Student: This site on a DUF4138 domain-containing protein from Pedobacter mixes hydrophobic side chains with acids, bases and exposed backbone. How can a nanobody cover the greasy parts while satisfying the polar ones?

The target is: MRTLKLIAIGFLWSIKVLYANDSLKVDHLIQKIANTHLSQIQSDANGKVNGQLSKVLIVGDSLFFKLQIANRSNLNYQIDFIRFYVRDLKTSKRTVTQEQELYPIVSSVNQNNALKAGASLNEVFVLKQFPISKTSALFIEVYEKSGSRHLYLKVKQKHILKAKAISSIFNQK

The starting nanobody is: QVQLVESGGGLVQVGGSLRLSCVVSGSISDLYNIGWYRQAPGKRREMVADITFSDKTKYAGSVKGRFTISRDNAKKTSYLQMNNVKPEDTGVYYCRLINFGRYWGQGTQVTVSS

Computed backbone of the complex, before any changes:
Amino acid sequence: MRTLKLIAIGFLWSIKVLYANDSLKVDHLIQKIANTHLSQIQSDANGKVNGQLSKVLIVGDSLFFKLQIANRSNLNYQIDFIRFYVRDLKTSKRTVTQEQELYPIVSSVNQNNALKAGASLNEVFVLKQFPISKTSALFIEVYEKSGSRHLYLKVKQKHILKAKAISSIFNQK
Amino acid sequence: QVQLVESGGGLVQVGGSLRLSCVVSGSISDLYNIGWYRQAPGKRREMVADITFSDKTKYAGSVKGRFTISRDNAKKTSYLQMNNVKPEDTGVYYCRLINFGRYWGQGTQVTVSS
């Protein structure tokens, strides 16, 4: 009886440690990617606010998206929210356009802070692999709080299929 | 679809304590960030506390040291422990996913009586 209870207690403790390690690993990867230079694959600009999306990275079944937002205007810029969704690009009148909204992981809670004039930030978003075809795209939309300087970024299937393994960037030795 | 449901509000005396809960359900990763907000009548909705999936927290100055945000990932639940409540803590309390979705639940009313 006592030996079985000790084994069960140890097993439950091990499970809790594994879950904590997974979240710390994701947070660590997010921070490393945020500080890593990556080539740009998409961009948009509105009212001297620029958005740049970097080469997509992959670890296992997780995709990492780095978005840099630069405020080159003389006004503060505050993000209200960001949408991620997949939409069919075909717009024929016989086709019902469906949007699959996605909810990525981020470690930053910067949405309540203004991005001051001349400042920039890097945000890293994590999504599990998701269905996307040649005839659909992932849309990333950044909305300004109390303003209209929204950014629209379109990611095609090819950008995701060409995702670069994180090991090839950090473990090049 | 993602849903957030707040609960635990009610009447509390000045100086008392109350614990709010936010249950997250739907098609979402087990790793998410939660914010608690509040709105007094005639005022803007204001941030109260945030917690990231890695348990990093941030508090509004008006609640720091009195309120504690926490989460239980297995239950997909965030908690807001409100201690030493003041009349200015009266309002409707909401939770949301940080950085995503404009979705606000119906909220839970907290009323601090003297």

Tutor: All structures and outcomes here come from computational prediction, not from an assay. Numbering is sequential along each chain, without an antibody scheme.

Student: Take K56S/N99S. Binder K56, in CDR2, forms a salt bridge with target D27, and N99, in CDR3, pairs backbones with target I82.

Tutor: It is predicted to bind worse, so the start remains the incumbent. No reliable pose emerges. Losing the salt bridge may matter, but neither replacement is isolated.

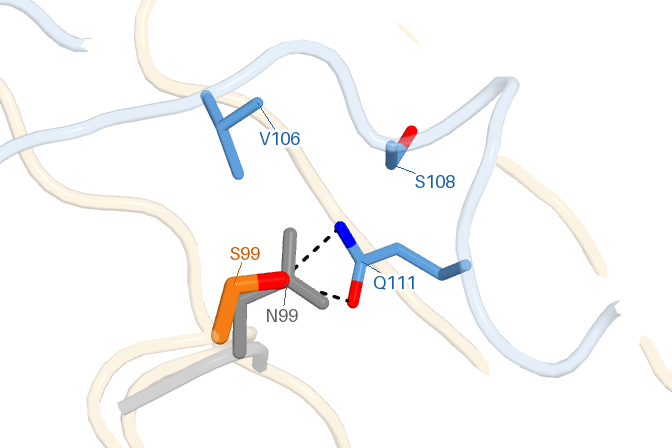
N99S near target V106, S108 and Q111, with old side chains gray, new ones orange and target residues blue. Dashes in these pictures mark polar contacts in a single prediction; the description keeps to bonds found in a majority of the models.

Student: What about S29G/K58N? S29 in CDR1 grazes target I105, and K58 in CDR2 grazes target V109 and N113.

Tutor: This design is predicted to bind better and becomes the incumbent. Neither new residue holds a steady contact, so the benefit may be indirect: binder V2 gains a backbone hydrogen bond to target Y103, and binder R102 no longer crowds the positive target R83.

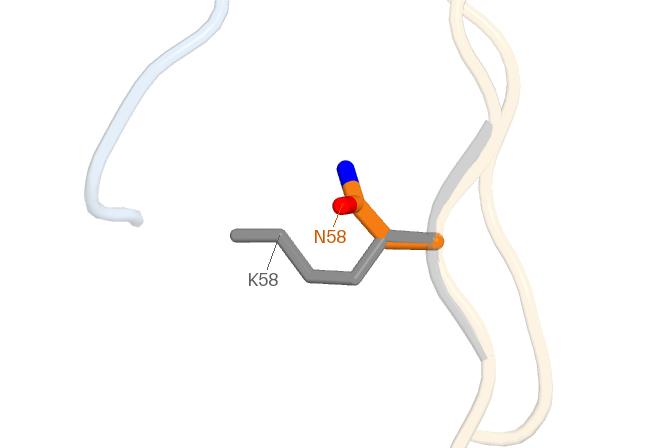
K58N, with the old binder laid onto the new pose and no target residue close enough to draw.

Student: And N99K/R102S in CDR3? N99 now lightly touches the patch around target I82 and V106, while R102 forms a salt bridge with target D80 and rests against target F81.

Tutor: The pair is predicted to diminish binding sharply. The binder has no dependable placement, so contacts cannot say which replacement is responsible.

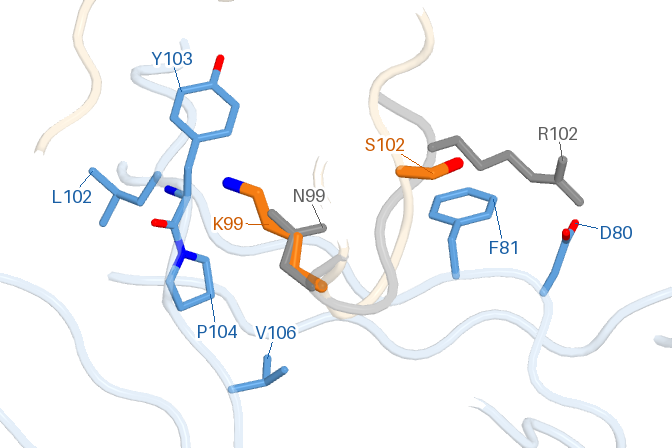
N99K/R102S laid onto the earlier pose, near target D80, F81, Y103 and V106.

Student: K56R/G101P changes the lysine paired with target D27 and a CDR3 glycine that brushes target F81 and I82.

Tutor: That is predicted to be strongly deleterious, with no convincing pose. Arginine keeps the charge, so I suspect proline's constraint on the backbone, though the effects aren't separated.

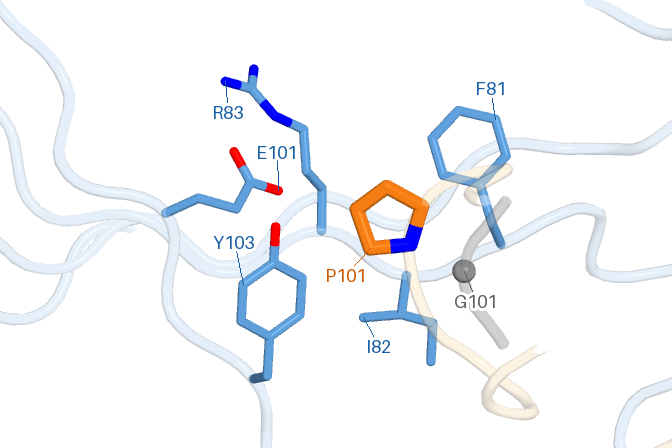
G101P beside target F81, I82 and R83.

Student: D55G/G101R replaces the same glycine, plus a CDR2 aspartate without a steady partner.

Tutor: It too is predicted to bind far worse, and its placement is uncertain. Perhaps position 101 needs glycine's small size or flexibility.

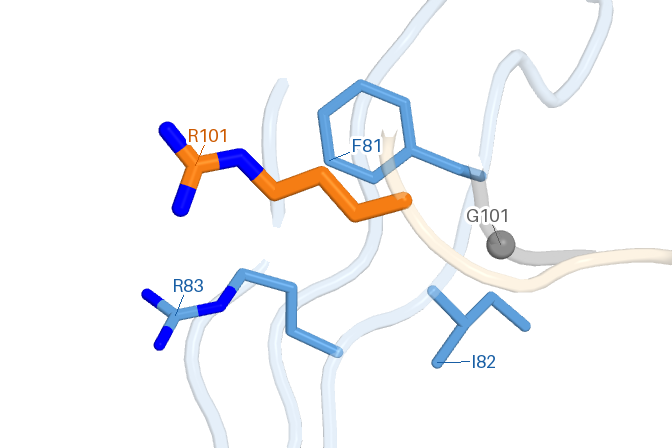
G101R beside target F81, I82 and R83.

Student: How does F53E/R102H fare? F53 in CDR2 lies against target I105 and the helix bearing S23, V26, D27 and I30. R102 still pairs with target D80.

Tutor: Predicted binding is much worse, with no trustworthy pose. Glutamate probably suits a largely hydrophobic patch beside an aspartate poorly, although the histidine may contribute.

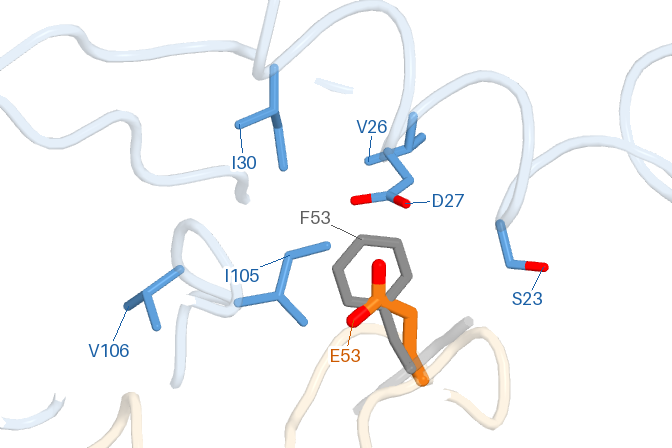
F53E laid onto the earlier pose, among target V26, D27, I30 and I105.

Student: Consider Y32F/I98G/N99K/Y103A. Y32 in CDR1 grazes target I105. In CDR3, I98 meets target Q111, N99 has only glancing contacts, and binder Y103 touches target Y103 and hydrogen-bonds to target E101.

Tutor: Together they are predicted to boost binding, and all are carried forward. The pose shifts, and K99 forms a salt bridge with target E123 while lying against target N110. F32 still grazes target I105, while G98 and A103 have no steady partners. Binder R96 gains a hydrogen bond to the target D80 backbone and F100 reaches target I79, though R102 nears target R83 again. Since N99K also appears in a losing design, its value may depend on its neighbours.

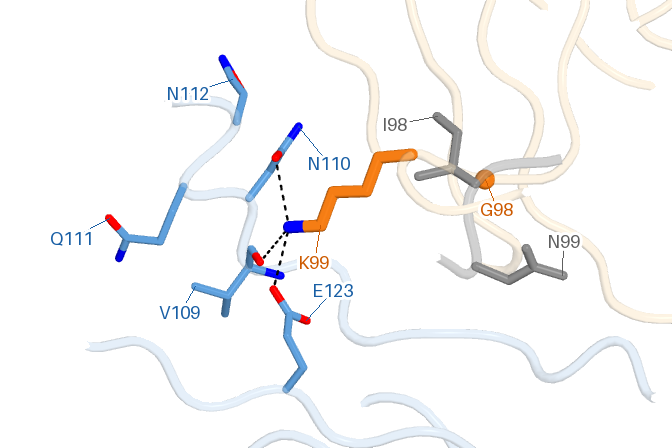
N99K/I98G near target N110, Q111 and E123, with the old binder laid onto the new pose.

Student: What of S54G/R102Q? S54 in CDR2 hydrogen-bonds to target D27, and R102 now lies against target F81 and R83.

Tutor: This design is predicted to bind worse. Q102 keeps those contacts without the repulsion, but G54 hardly reaches the helix. Binder T52 picks up target D27, while K56 loses its salt bridge and F53 loses target I30. A looser hold on the helix likely outweighs any relief.

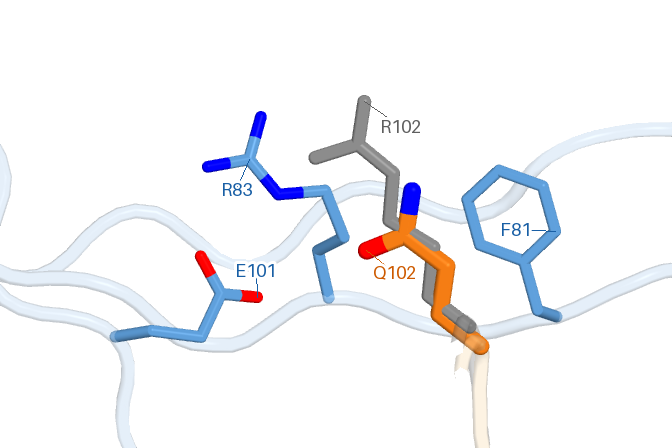
R102Q with target F81, R83 and E101.

Student: K56Y/R102G replaces the lysine bridging to target D27 and that same arginine.

Tutor: A large drop in binding is predicted. Y56 finds no steady partner, G102 only skims target F81, and F53 again loses target I30. New hydrogen bonds to the target backbone apparently cannot repay the lost charge pair and packing.

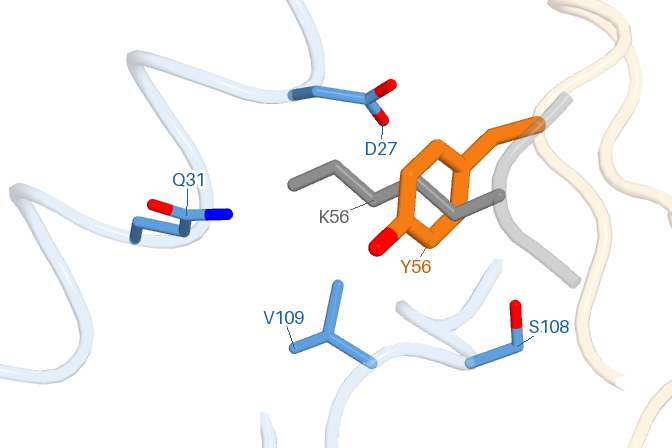
K56Y with target D27, Q31, S108 and V109.

Student: And F32L/G101R? The old residues just brush target I105 and F81, respectively.

Tutor: They are predicted to be strongly deleterious replacements. L32 makes no lasting contact. R101 presses against target F81 and the like-charged R83, while binder F100 loses target E123 and F125. Bulk at 101 may dislodge its neighbour, consistent with the earlier losses there.

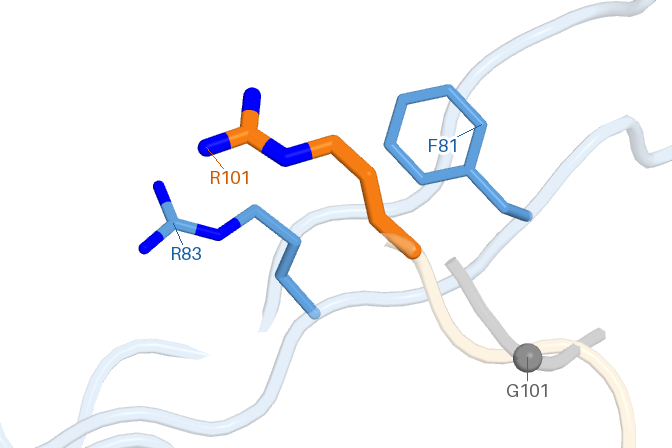
G101R near target F81 and R83, with the old binder laid onto the new pose.

Student: S54N/R96I changes two hydrogen bond donors: S54 to target D27, and R96, in CDR3, to the target D80 backbone.

Tutor: The design is predicted to bind much worse. N54 scarcely meets target D27, I96 has no steady contact, and F53 slips off target I30. Isoleucine's side chain cannot donate a hydrogen bond, and asparagine may fit poorly where serine does.

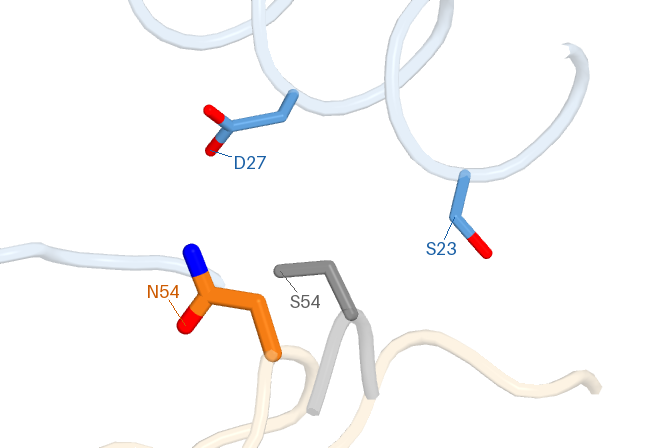
S54N beside target S23 and D27.

Student: What about L31A/F53W/F100S/G101N? L31 in CDR1 touches target I105, F53 covers the helix, and G101 skims target F81. F100 in CDR3 nestles among target I79, I82, V106, E123 and F125, pairing backbones with I82.

Tutor: These are predicted to diminish binding greatly, and the pose changes. A31 and W53 meet target K128, W53 retains target I105, S100 touches target Y103, and N101 hydrogen-bonds to target D80. Disturbing both aromatic anchors probably costs the original fit.

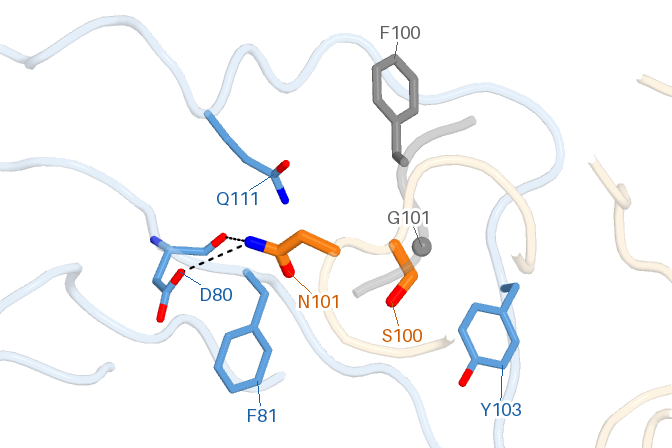
F100S/G101N near target D80, F81 and Y103, with the old binder laid onto the new pose.

Student: Take F32Y/T57P/G98I/K99Q. F32 grazes target I105, T57 in CDR2 and G98 lack steady contacts, and K99 engages target N110 and E123.

Tutor: Binding is predicted to be far worse, and no reliable pose appears. Glutamine cannot keep the salt bridge, but proline or the restored isoleucine could also distort the loops.

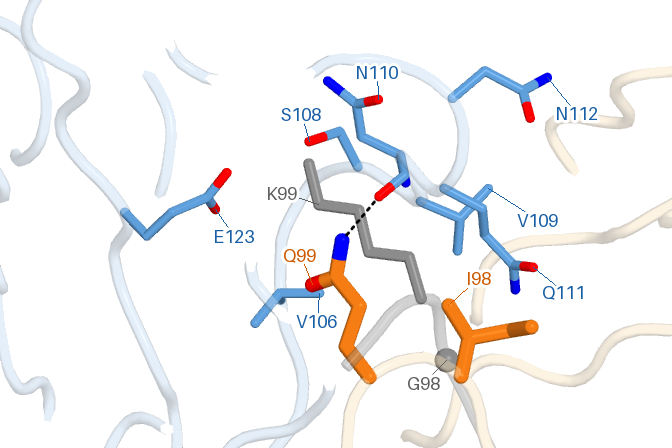
K99Q/G98I near target S108, N110, Q111 and E123.

Student: And I51L/R102S? I51 in CDR2 has no steady partner, while R102 sits against target F81 and the positive R83.

Tutor: This design is predicted to bind far better and takes over as incumbent. L51 stays out of contact. S102 keeps target F81 and hydrogen-bonds to target E101, which binder Q1 now engages too. Trading repulsion for a hydrogen bond plausibly helps, though L51 may contribute. The earlier R102S design differs in context: there, serine costs a salt bridge to target D80, which this arginine no longer makes.

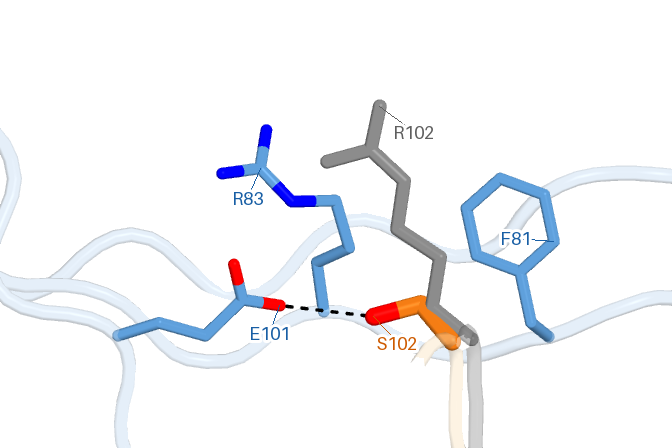
R102S with target F81, R83 and E101.

Student: How about D50L/K56E? D50 in CDR2 hydrogen-bonds to the target N110 backbone. K56 pairs with target D27 and bonds to the target S107 backbone.

Tutor: The pair is predicted to be deleterious. L50 merely brushes target V109, E56 faces the like-charged target D27, and framework residues Y37 and M47 lose target N110. Both charge reversal and lost polar contacts probably count, despite new contacts elsewhere.

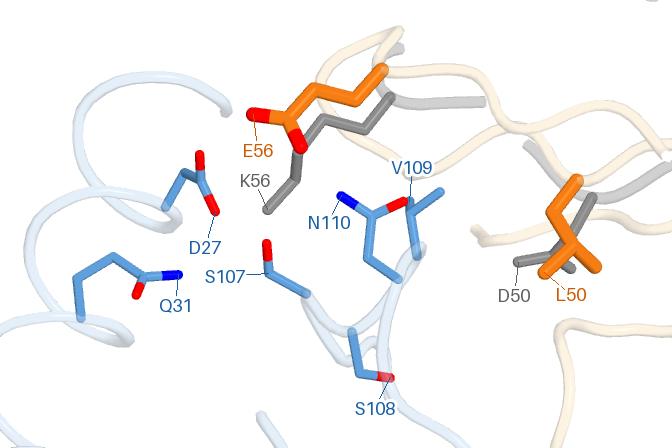
K56E/D50L near target D27, S107, V109 and N110.

Student: Which design is best overall?

Tutor: It carries S29G/Y32F/I51L/K58N/I98G/N99K/R102S/Y103A and is predicted to bind far better than the start, with a confidently modelled interface.

Its sequence is: QVQLVESGGGLVQVGGSLRLSCVVSGSIGDLFNIGWYRQAPGKRREMVADLTFSDKTNYAGSVKGRFTISRDNAKKTSYLQMNNVKPEDTGVYYCRLGKFGSAWGQGTQVTVSS

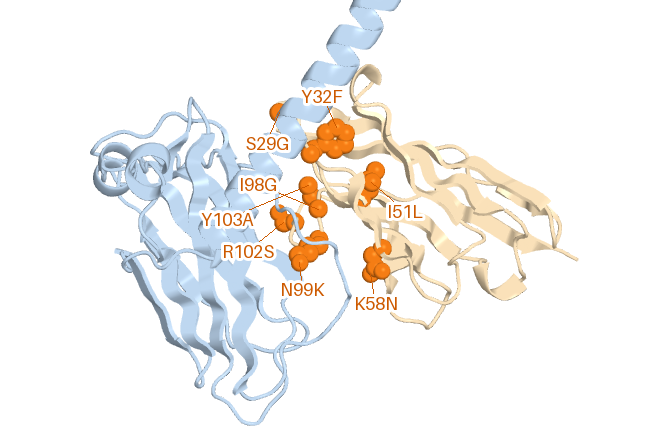
The final complex, with the target pale blue, the binder pale orange and changed side chains as orange spheres.

Student: So what does this target want from a binder?

Tutor: The predictions favor two aromatic anchors: F53 against the target's helix and I105, and F100 among target I79, I82 and F125. Around them, they favor lysines at 56 and 99, facing target D27 and E123. Polar residues complete the fit: S54 beside target D27, R96 at the target D80 backbone, and Y37, D50 and N58 around target N110. In this pose, a small, neutral hydrogen-bonding side chain suits position 102.

Replacements come in groups, so individual roles remain inferences. Still, the predictions favor keeping glycine at 101 and avoiding acids beside target D27, positive charge beside target R83, and the loss of either phenylalanine anchor.